Client: The target is the ATP-dependent helicase HrpB from Enterobacterales.

Target sequence: MLNWTAEAEQLRLRLLCAAKWLPEYDWPAVDDESLLAALETWLLPHMTGVHSLRGLKSLDIYQALRGLLDWGMQQRLDSELPAHYTVPTGSRIAIRYHEDNPPALAVRMQEMFGEATNPTIAQGRVPLVLELLSPAQRPLQITRDLGAFWKGAYREVQKEMKGRYPKHVWPDDPANTAPTRRTKKYS

Starting minibinder: GMQALLREIAEFLREARRTGASDAEIDAFAERVARRADEAGEDSPEMHRLEALAESFPRAAFARHLKRHLERYRRRWRRRRGESPD

Predicted complex (target, then binder):
């Protein structure tokens, strides 16, 4: 099997999304049919001297796929559909791209305090779905509208979190509270 | 070699997309490719390389057809030698 790492598959999904969300640019086609039809463009240049199945499995598919883009388009991809998003606390969190679902960001809820709206990518065209996590990184809530979540469903989540994580701060007005990665005694 | 075969596959599929080749035409090409691997031997490097290709692009019609033909030839070879597919 060719070495389709998670990183390489995410790059392919970023390119599929780029073609959908920023159609004004000339993105390469990267569905399976297109990749097979273009083997001589993206894969074969990296196969010089590859004569074995082991050599095939060692190919850097991520780098081969990036070779479909010139330097300017690589920079455009990285700025408009980044692999990671830096949340207000400074944490770099991988964006999970999907073929048929909105891109998602799994982030601890307290790291999003102070934010009123979901972050966006692709020139503001695409909001990230927030998968909000407990301090122990267990799923709590999925939201497409962080502001509405703070004003509504957060109240029930707040009650549960105060009971389960009493050493953490769970503010009454999270949209106007500084984000944190820490418990109360480090604030 | 394998680069030439991969180039041939890419060329066929590029033309097939341009002209709108039928599923039957794609299947016939996949069968020809699988037959070449079978003619090279039961566990040939060619068989293994084509299996790796087919498994790497599971959504492509060609890859699905190719995988089916490679498995059919491998099973026929095992039966001729009295080996169980299990």
């Amino acid at each position: 099997m060719l070495n389709w790492t998670a990183e390489a598959e995410q790059l392919r999904l970023r390119l599929l999304c780029a073609a959908k969300w920023l159609p004004e640019y000339d993105w390469p086609a990267v569905d399976d049919e297109s990749l097979l039809a273009a083997l001589e463009t993206w894969l074969l240049p990296h196969m010089t001297g590859v004569h074995s199945l082991r050599g095939l499995k060692s190919l850097d598919i991520y780098q081969a796929l990036r070779g479909l883009l010139d330097w300017g388009m690589q920079q455009r991809l990285d700025s408009e559909l980044p692999a990671h998003y830096t949340v207000p606390t400074g944490s770099r969190i991988a964006i999970r791209y999907h073929e048929d679902n909105p891109p998602a960001l799994a982030v601890r809820m307290q790291e999003m305090f102070g934010e009123a709206t979901n972050p966006t990518i692709a020139q503001g065209r695409v909001p990230l779905v927030l998968e909000l996590l407990s301090p122990a990184q267990r799923p709590l809530q999925i939201t497409r509208d962080l502001g509405a979540f703070w004003k509504g469903a957060y109240r029930e989540v707040q009650k549960e979190m105060k009971g389960r994580y009493p050493k953490h701060v769970w503010p009454d007005d999270p949209a106007n509270t500084a984000p944190t990665r820490r418990t109360k005694k480090y604030s | 070699g394998m680069q030439a075969l991969l180039r041939e596959i890419a060329e066929f599929l590029r033309e097939a997309r341009r002209t709108g080749a039928s599923d039957a035409e794609i299947d016939a090409f996949a069968e020809r490719v699988a037959r070449r691997a079978d003619e090279a031997g039961e566990d040939s490097p060619e068989m293994h390389r084509l299996e790796a290709l087919a498994e790497s692009f599971p959504r492509a019609a060609f890859a699905r057809h190719l995988k089916r033909h490679l498995e059919r030839y491998r099973r026929r070879w095992r039966r001729r030698r009295g080996e169980s597919p299990d």

Consultant: All structures and binding effects here are computed, and only experiments could confirm them.

Client: Is swapping binder Gln3 to Leu and Pro58 to Asn a predicted upgrade over the start?

Consultant: No, it's a large predicted downgrade. Gln3, in helix 1, hydrogen-bonds to the backbone of target Met47, while the loop residue Pro58 only grazes target Asp32. The mutant cannot be placed reliably on the target. Leucine's side chain cannot make that bond, but either swap could be responsible.

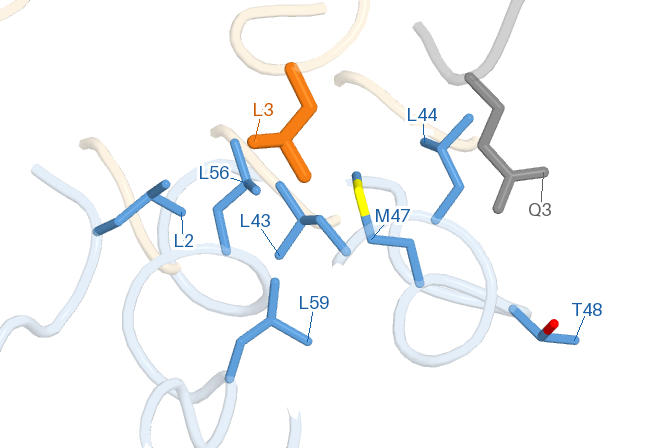
Gln3 to Leu overlaid on the earlier pose, with the old side chain gray, the new one orange, and target residues, including Leu44 and Met47, blue. The close-ups each come from a single predicted structure, whose polar contacts are dashed; the discussion ignores those that don't recur across predictions.

Client: Up, down or flat: where does predicted binding go with Ala10 to Tyr plus Ala52 to Val?

Consultant: Far down. Ala10 in helix 1 lightly touches target Leu36, Ala37, Leu39 and Glu40, and Ala52 in helix 3 rests on target Met1. No convincing complex emerges, perhaps because one or both larger side chains crowd the interface.

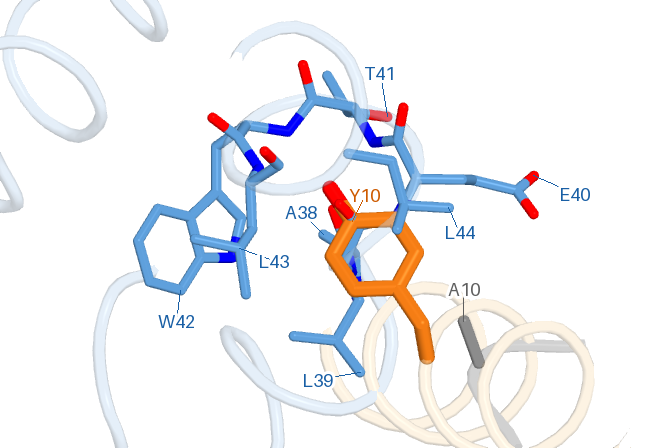
Ala10 to Tyr overlaid on the earlier pose, near target Leu39 and Glu40.

Client: Is Arg14 to Tyr expected to enhance or reduce affinity?

Consultant: It's expected to reduce it greatly. Arg14 in helix 1 forms a salt bridge with target Glu40. The mutant docks differently, with tyrosine against target Trp4, Asp32, Leu35, Leu36 and Trp42. That suggests the charge pair helps set the binder's orientation.

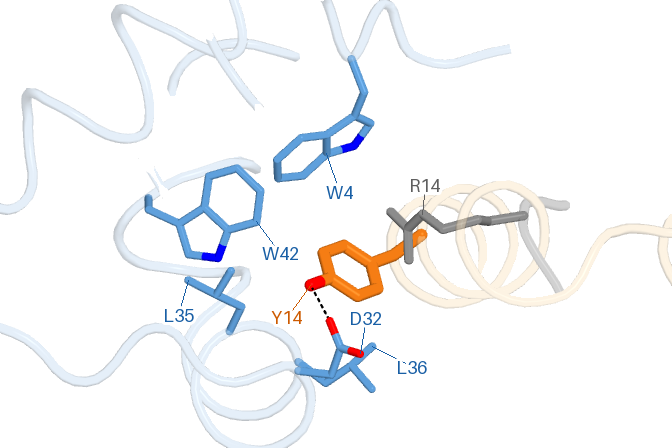
Arg14 to Tyr near target Trp4, Asp32 and Trp42, with the old binder overlaid on the new pose.

Client: Is Glu55 to Met an upgrade over the running best?

Consultant: No, it's a severe downgrade in predicted binding. Glu55 in helix 3 lies against target Met1, and with methionine no dependable pose appears. A polar side chain may suit this spot, though that contact hardly explains so large a loss.

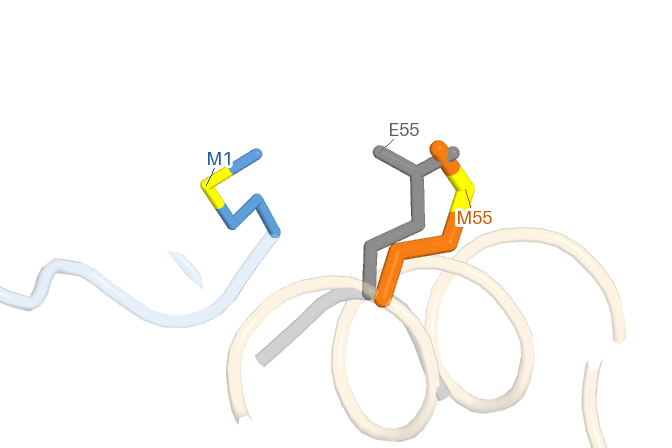
Glu55 to Met overlaid on the earlier pose, beside target Met1.

Client: Does Glu11 to Arg send modelled binding up or down, or leave it flat?

Consultant: Up, and this mutant becomes the running best. Neither side chain at this helix 1 position holds a steady target contact in this comparison, so contacts don't explain the gain. Trading negative charge for positive may suit the acidic surface around target Glu40.

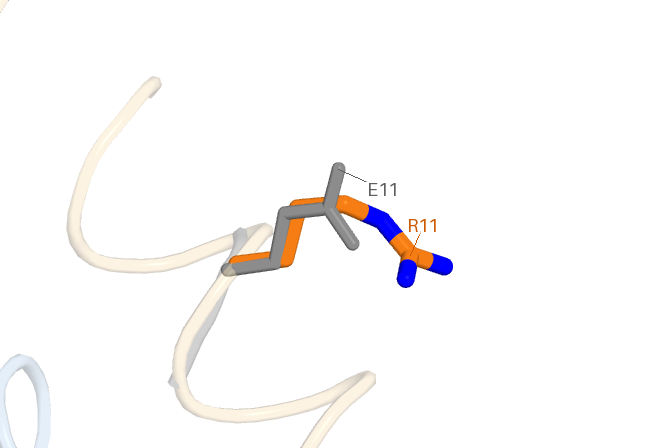
Glu11 to Arg, with no target residue near enough to draw.

Client: Should Arg17 to Glu enhance or reduce affinity?

Consultant: A sharp reduction is expected. Arg17 in helix 1 touches and hydrogen-bonds to target Ser34, whereas the mutant has no reliable placement. Glutamate is shorter and may be repelled by nearby target Glu33.

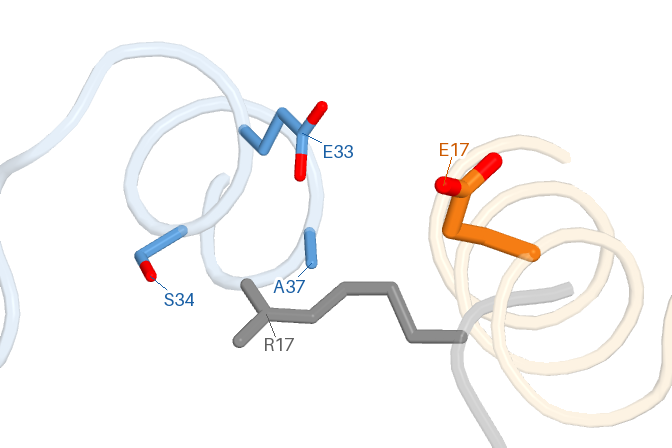
Arg17 to Glu beside target Glu33, Ser34 and Ala37.

Client: Is Phe62 to Tyr a predicted upgrade?

Consultant: No, it's a sideways move and isn't kept. Phe62 in helix 4 brushes target Glu33 and Leu36, and tyrosine sits more fully against Leu36. Elsewhere, hydrogen bonds to the target backbone are both gained and lost, so the changes may cancel.

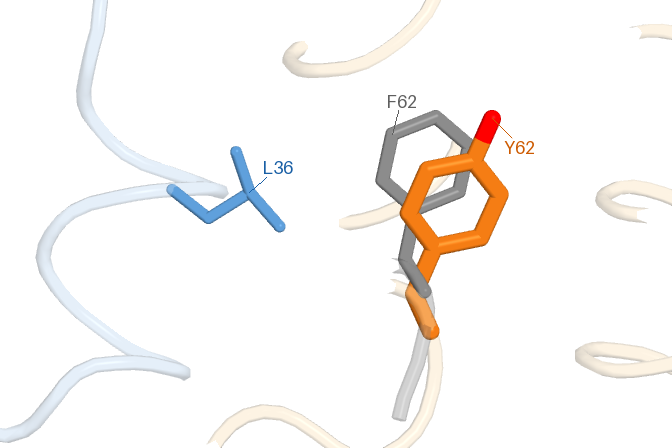
Phe62 to Tyr beside target Leu36.

Client: Up, down or flat for Ala60 to Tyr with Ala61 to Ser?

Consultant: Predicted binding goes far down. Ala60, in the loop, nestles against target Asp32 and Glu33, and the backbone of Ala61 in helix 4 hydrogen-bonds to that glutamate. The mutant finds no trustworthy pose. Tyrosine may be too bulky here, but its effect can't be separated from serine's.

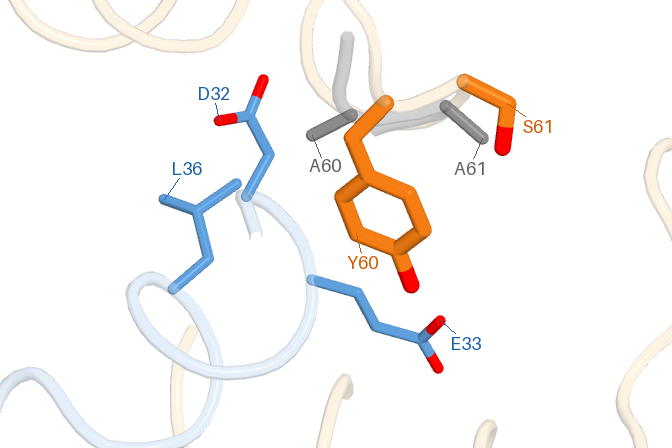
Ala60 to Tyr and Ala61 to Ser, near target Asp32, Glu33 and Leu36.

Client: Is Leu13 to Val with Ala60 to Ser expected to enhance or reduce affinity?

Consultant: It's expected to enhance it, and both swaps join the running best. In helix 1, valine keeps leucine's contacts with target Leu36 and Ala37. Serine gives up alanine's contact with target Asp32 but adds a hydrogen bond to Glu33. A small hydroxyl group plausibly suits this acidic patch, though neither swap can take sole credit.

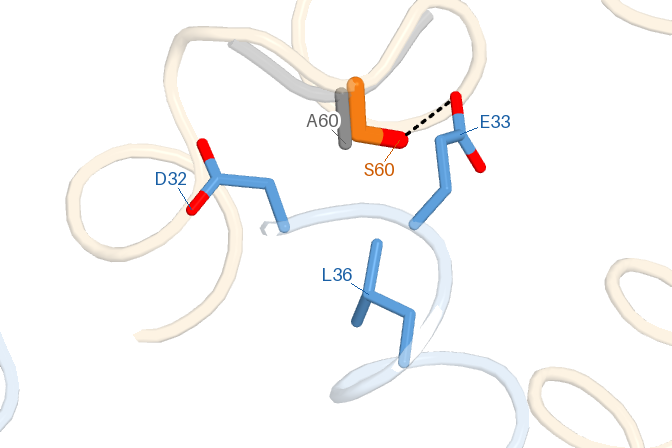
Ala60 to Ser near target Asp32, Glu33 and Leu36.

Client: Is Gln3 to His an upgrade over the running best?

Consultant: No, it's predicted to be a sideways move, so glutamine stays. Histidine preserves both the contact with target Leu44 and the hydrogen bond to the backbone of target Met47. Either polar side chain apparently serves.

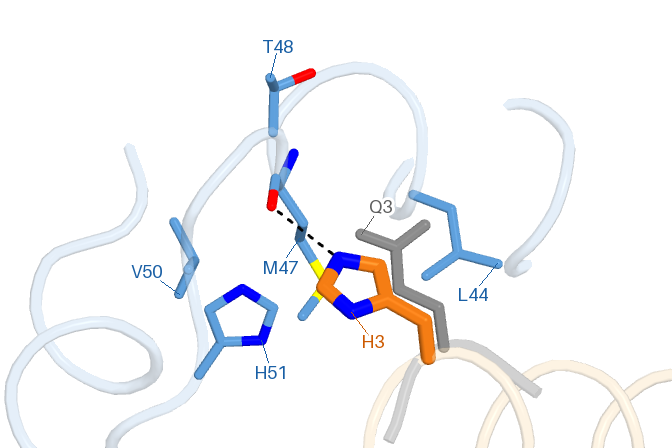
Gln3 to His near target Leu44 and Met47.

Client: Which way does Ala10 to Met move computed binding, if at all?

Consultant: Down. Where alanine only skims the surface, methionine presses against target Ala37, Leu39 and Glu40. Although some contacts form elsewhere, binder Arg7 loses its packing against target Glu40, as does binder His48 against target Leu53. The extra bulk may shift how the binder sits.

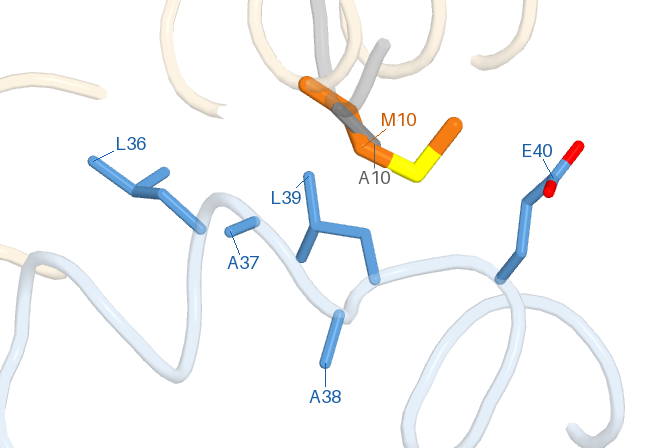
Ala10 to Met beside target Ala37, Leu39 and Glu40.

Client: Would Phe57 to Leu be affinity-enhancing or affinity-reducing?

Consultant: It's expected to be strongly reducing. From the loop, Phe57 reaches target Leu2, Asp32, Leu35, Leu36 and Trp42. Leucine meets only target Leu36 and Leu39, so it probably can't fill this largely hydrophobic site as the ring does.

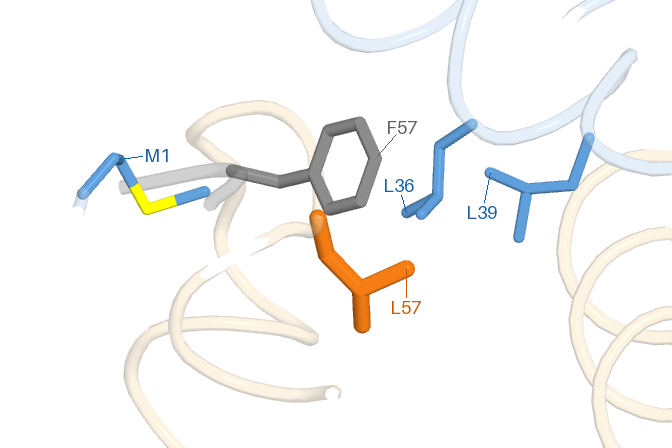
Phe57 to Leu near target Met1, Leu36 and Leu39, with the old binder overlaid on the new pose.

Client: Is Phe57 to His an upgrade?

Consultant: No, it's a large predicted downgrade. Histidine retains the contacts with target Asp32, Leu35 and Leu36 but loses Leu2 and Trp42. A smaller, more polar ring seems a poor substitute, suggesting that size and hydrophobicity both matter here.

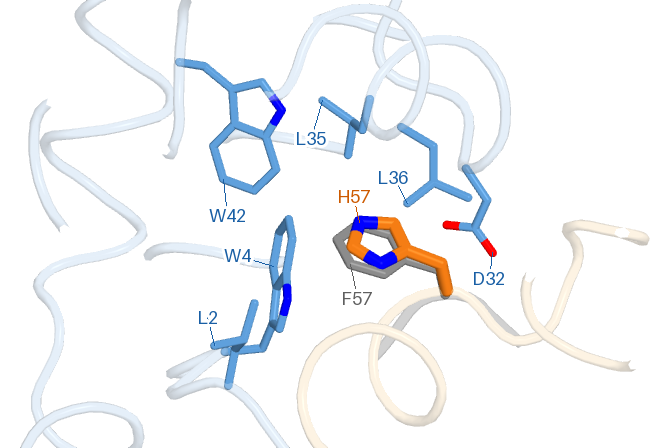
Phe57 to His among target Leu2, Leu35, Leu36 and Trp42.

Client: Up, down or flat for Arg49 to Leu?

Consultant: Predicted binding goes up, and the swap is carried forward. Arg49 in helix 3 hydrogen-bonds to the backbone of target His51 and lies against target Leu53 and Leu56. Leucine merely grazes Leu56, so its own contacts don't explain the gain. Binder Met2 now meets target Met47, His51 and Ser52, while binder Ser56 and Phe57 let go of target Leu2. The binder may settle more favorably overall.

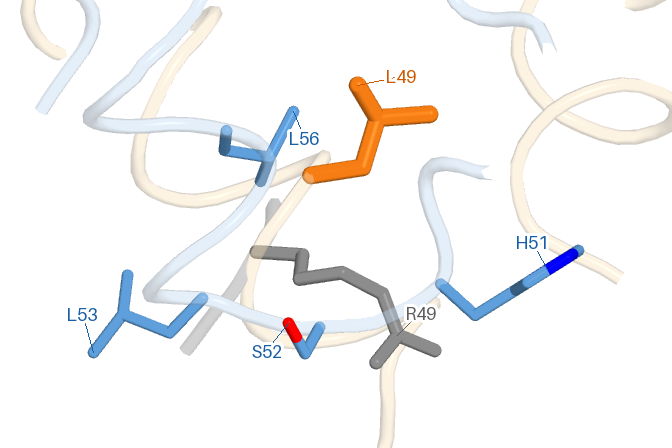
Arg49 to Leu near target His51, Leu53 and Leu56.

Client: Is Leu6 to Ile with Arg17 to His expected to enhance or reduce affinity?

Consultant: It's expected to do neither, so the running best stands. In helix 1, isoleucine keeps leucine's contacts with target Leu39, Leu44 and Met47 but drops Leu43. Histidine loses arginine's hold on target Glu33 and Ser34. Those contacts may be dispensable, or offset by new ones from binder Ala10 and Leu49.

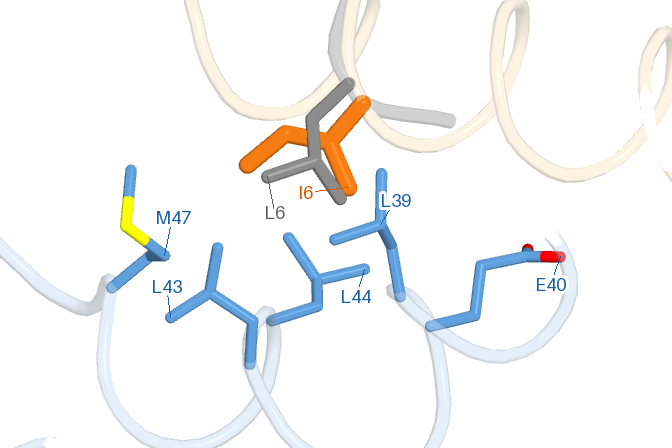
Leu6 to Ile among target Leu39, Leu43, Leu44 and Met47.

Client: Which design comes out best overall?

Consultant: The one combining Glu11 to Arg, Leu13 to Val, Arg49 to Leu and Ala60 to Ser. It is predicted to bind far better than the start, with a confidently modelled interface.

Its sequence: GMQALLREIARFVREARRTGASDAEIDAFAERVARRADEAGEDSPEMHLLEALAESFPRSAFARHLKRHLERYRRRWRRRRGESPD

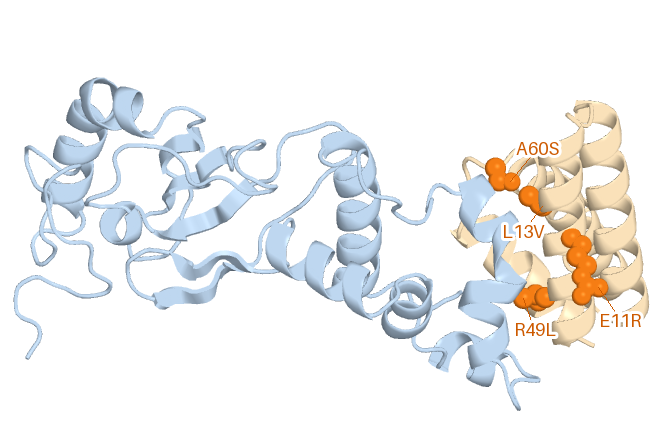
The whole final complex, with the target pale blue, the binder pale orange, and side chains that differ from the start as orange spheres.

Client: What does this target want from a binder?

Consultant: The predictions favor a hydrophobic center: binder Phe57 against target Trp4, Leu35, Leu36 and Trp42, with aliphatic side chains at binder positions 6 and 13. Around it, they favor polar partners for the target's acids. In the final model, binder Arg11 and Arg14 both form salt bridges with target Glu40, and binder Ser60 hydrogen-bonds to target Glu33. Elsewhere on the binder, they favor a hydrogen-bonding side chain at 3, a small one at 10, leucine over arginine at 49 and glutamate over methionine at 55.

They disfavor leucine or histidine at 57, tyrosine at 14, negative charge at 17, and bulk at 10 and possibly 60.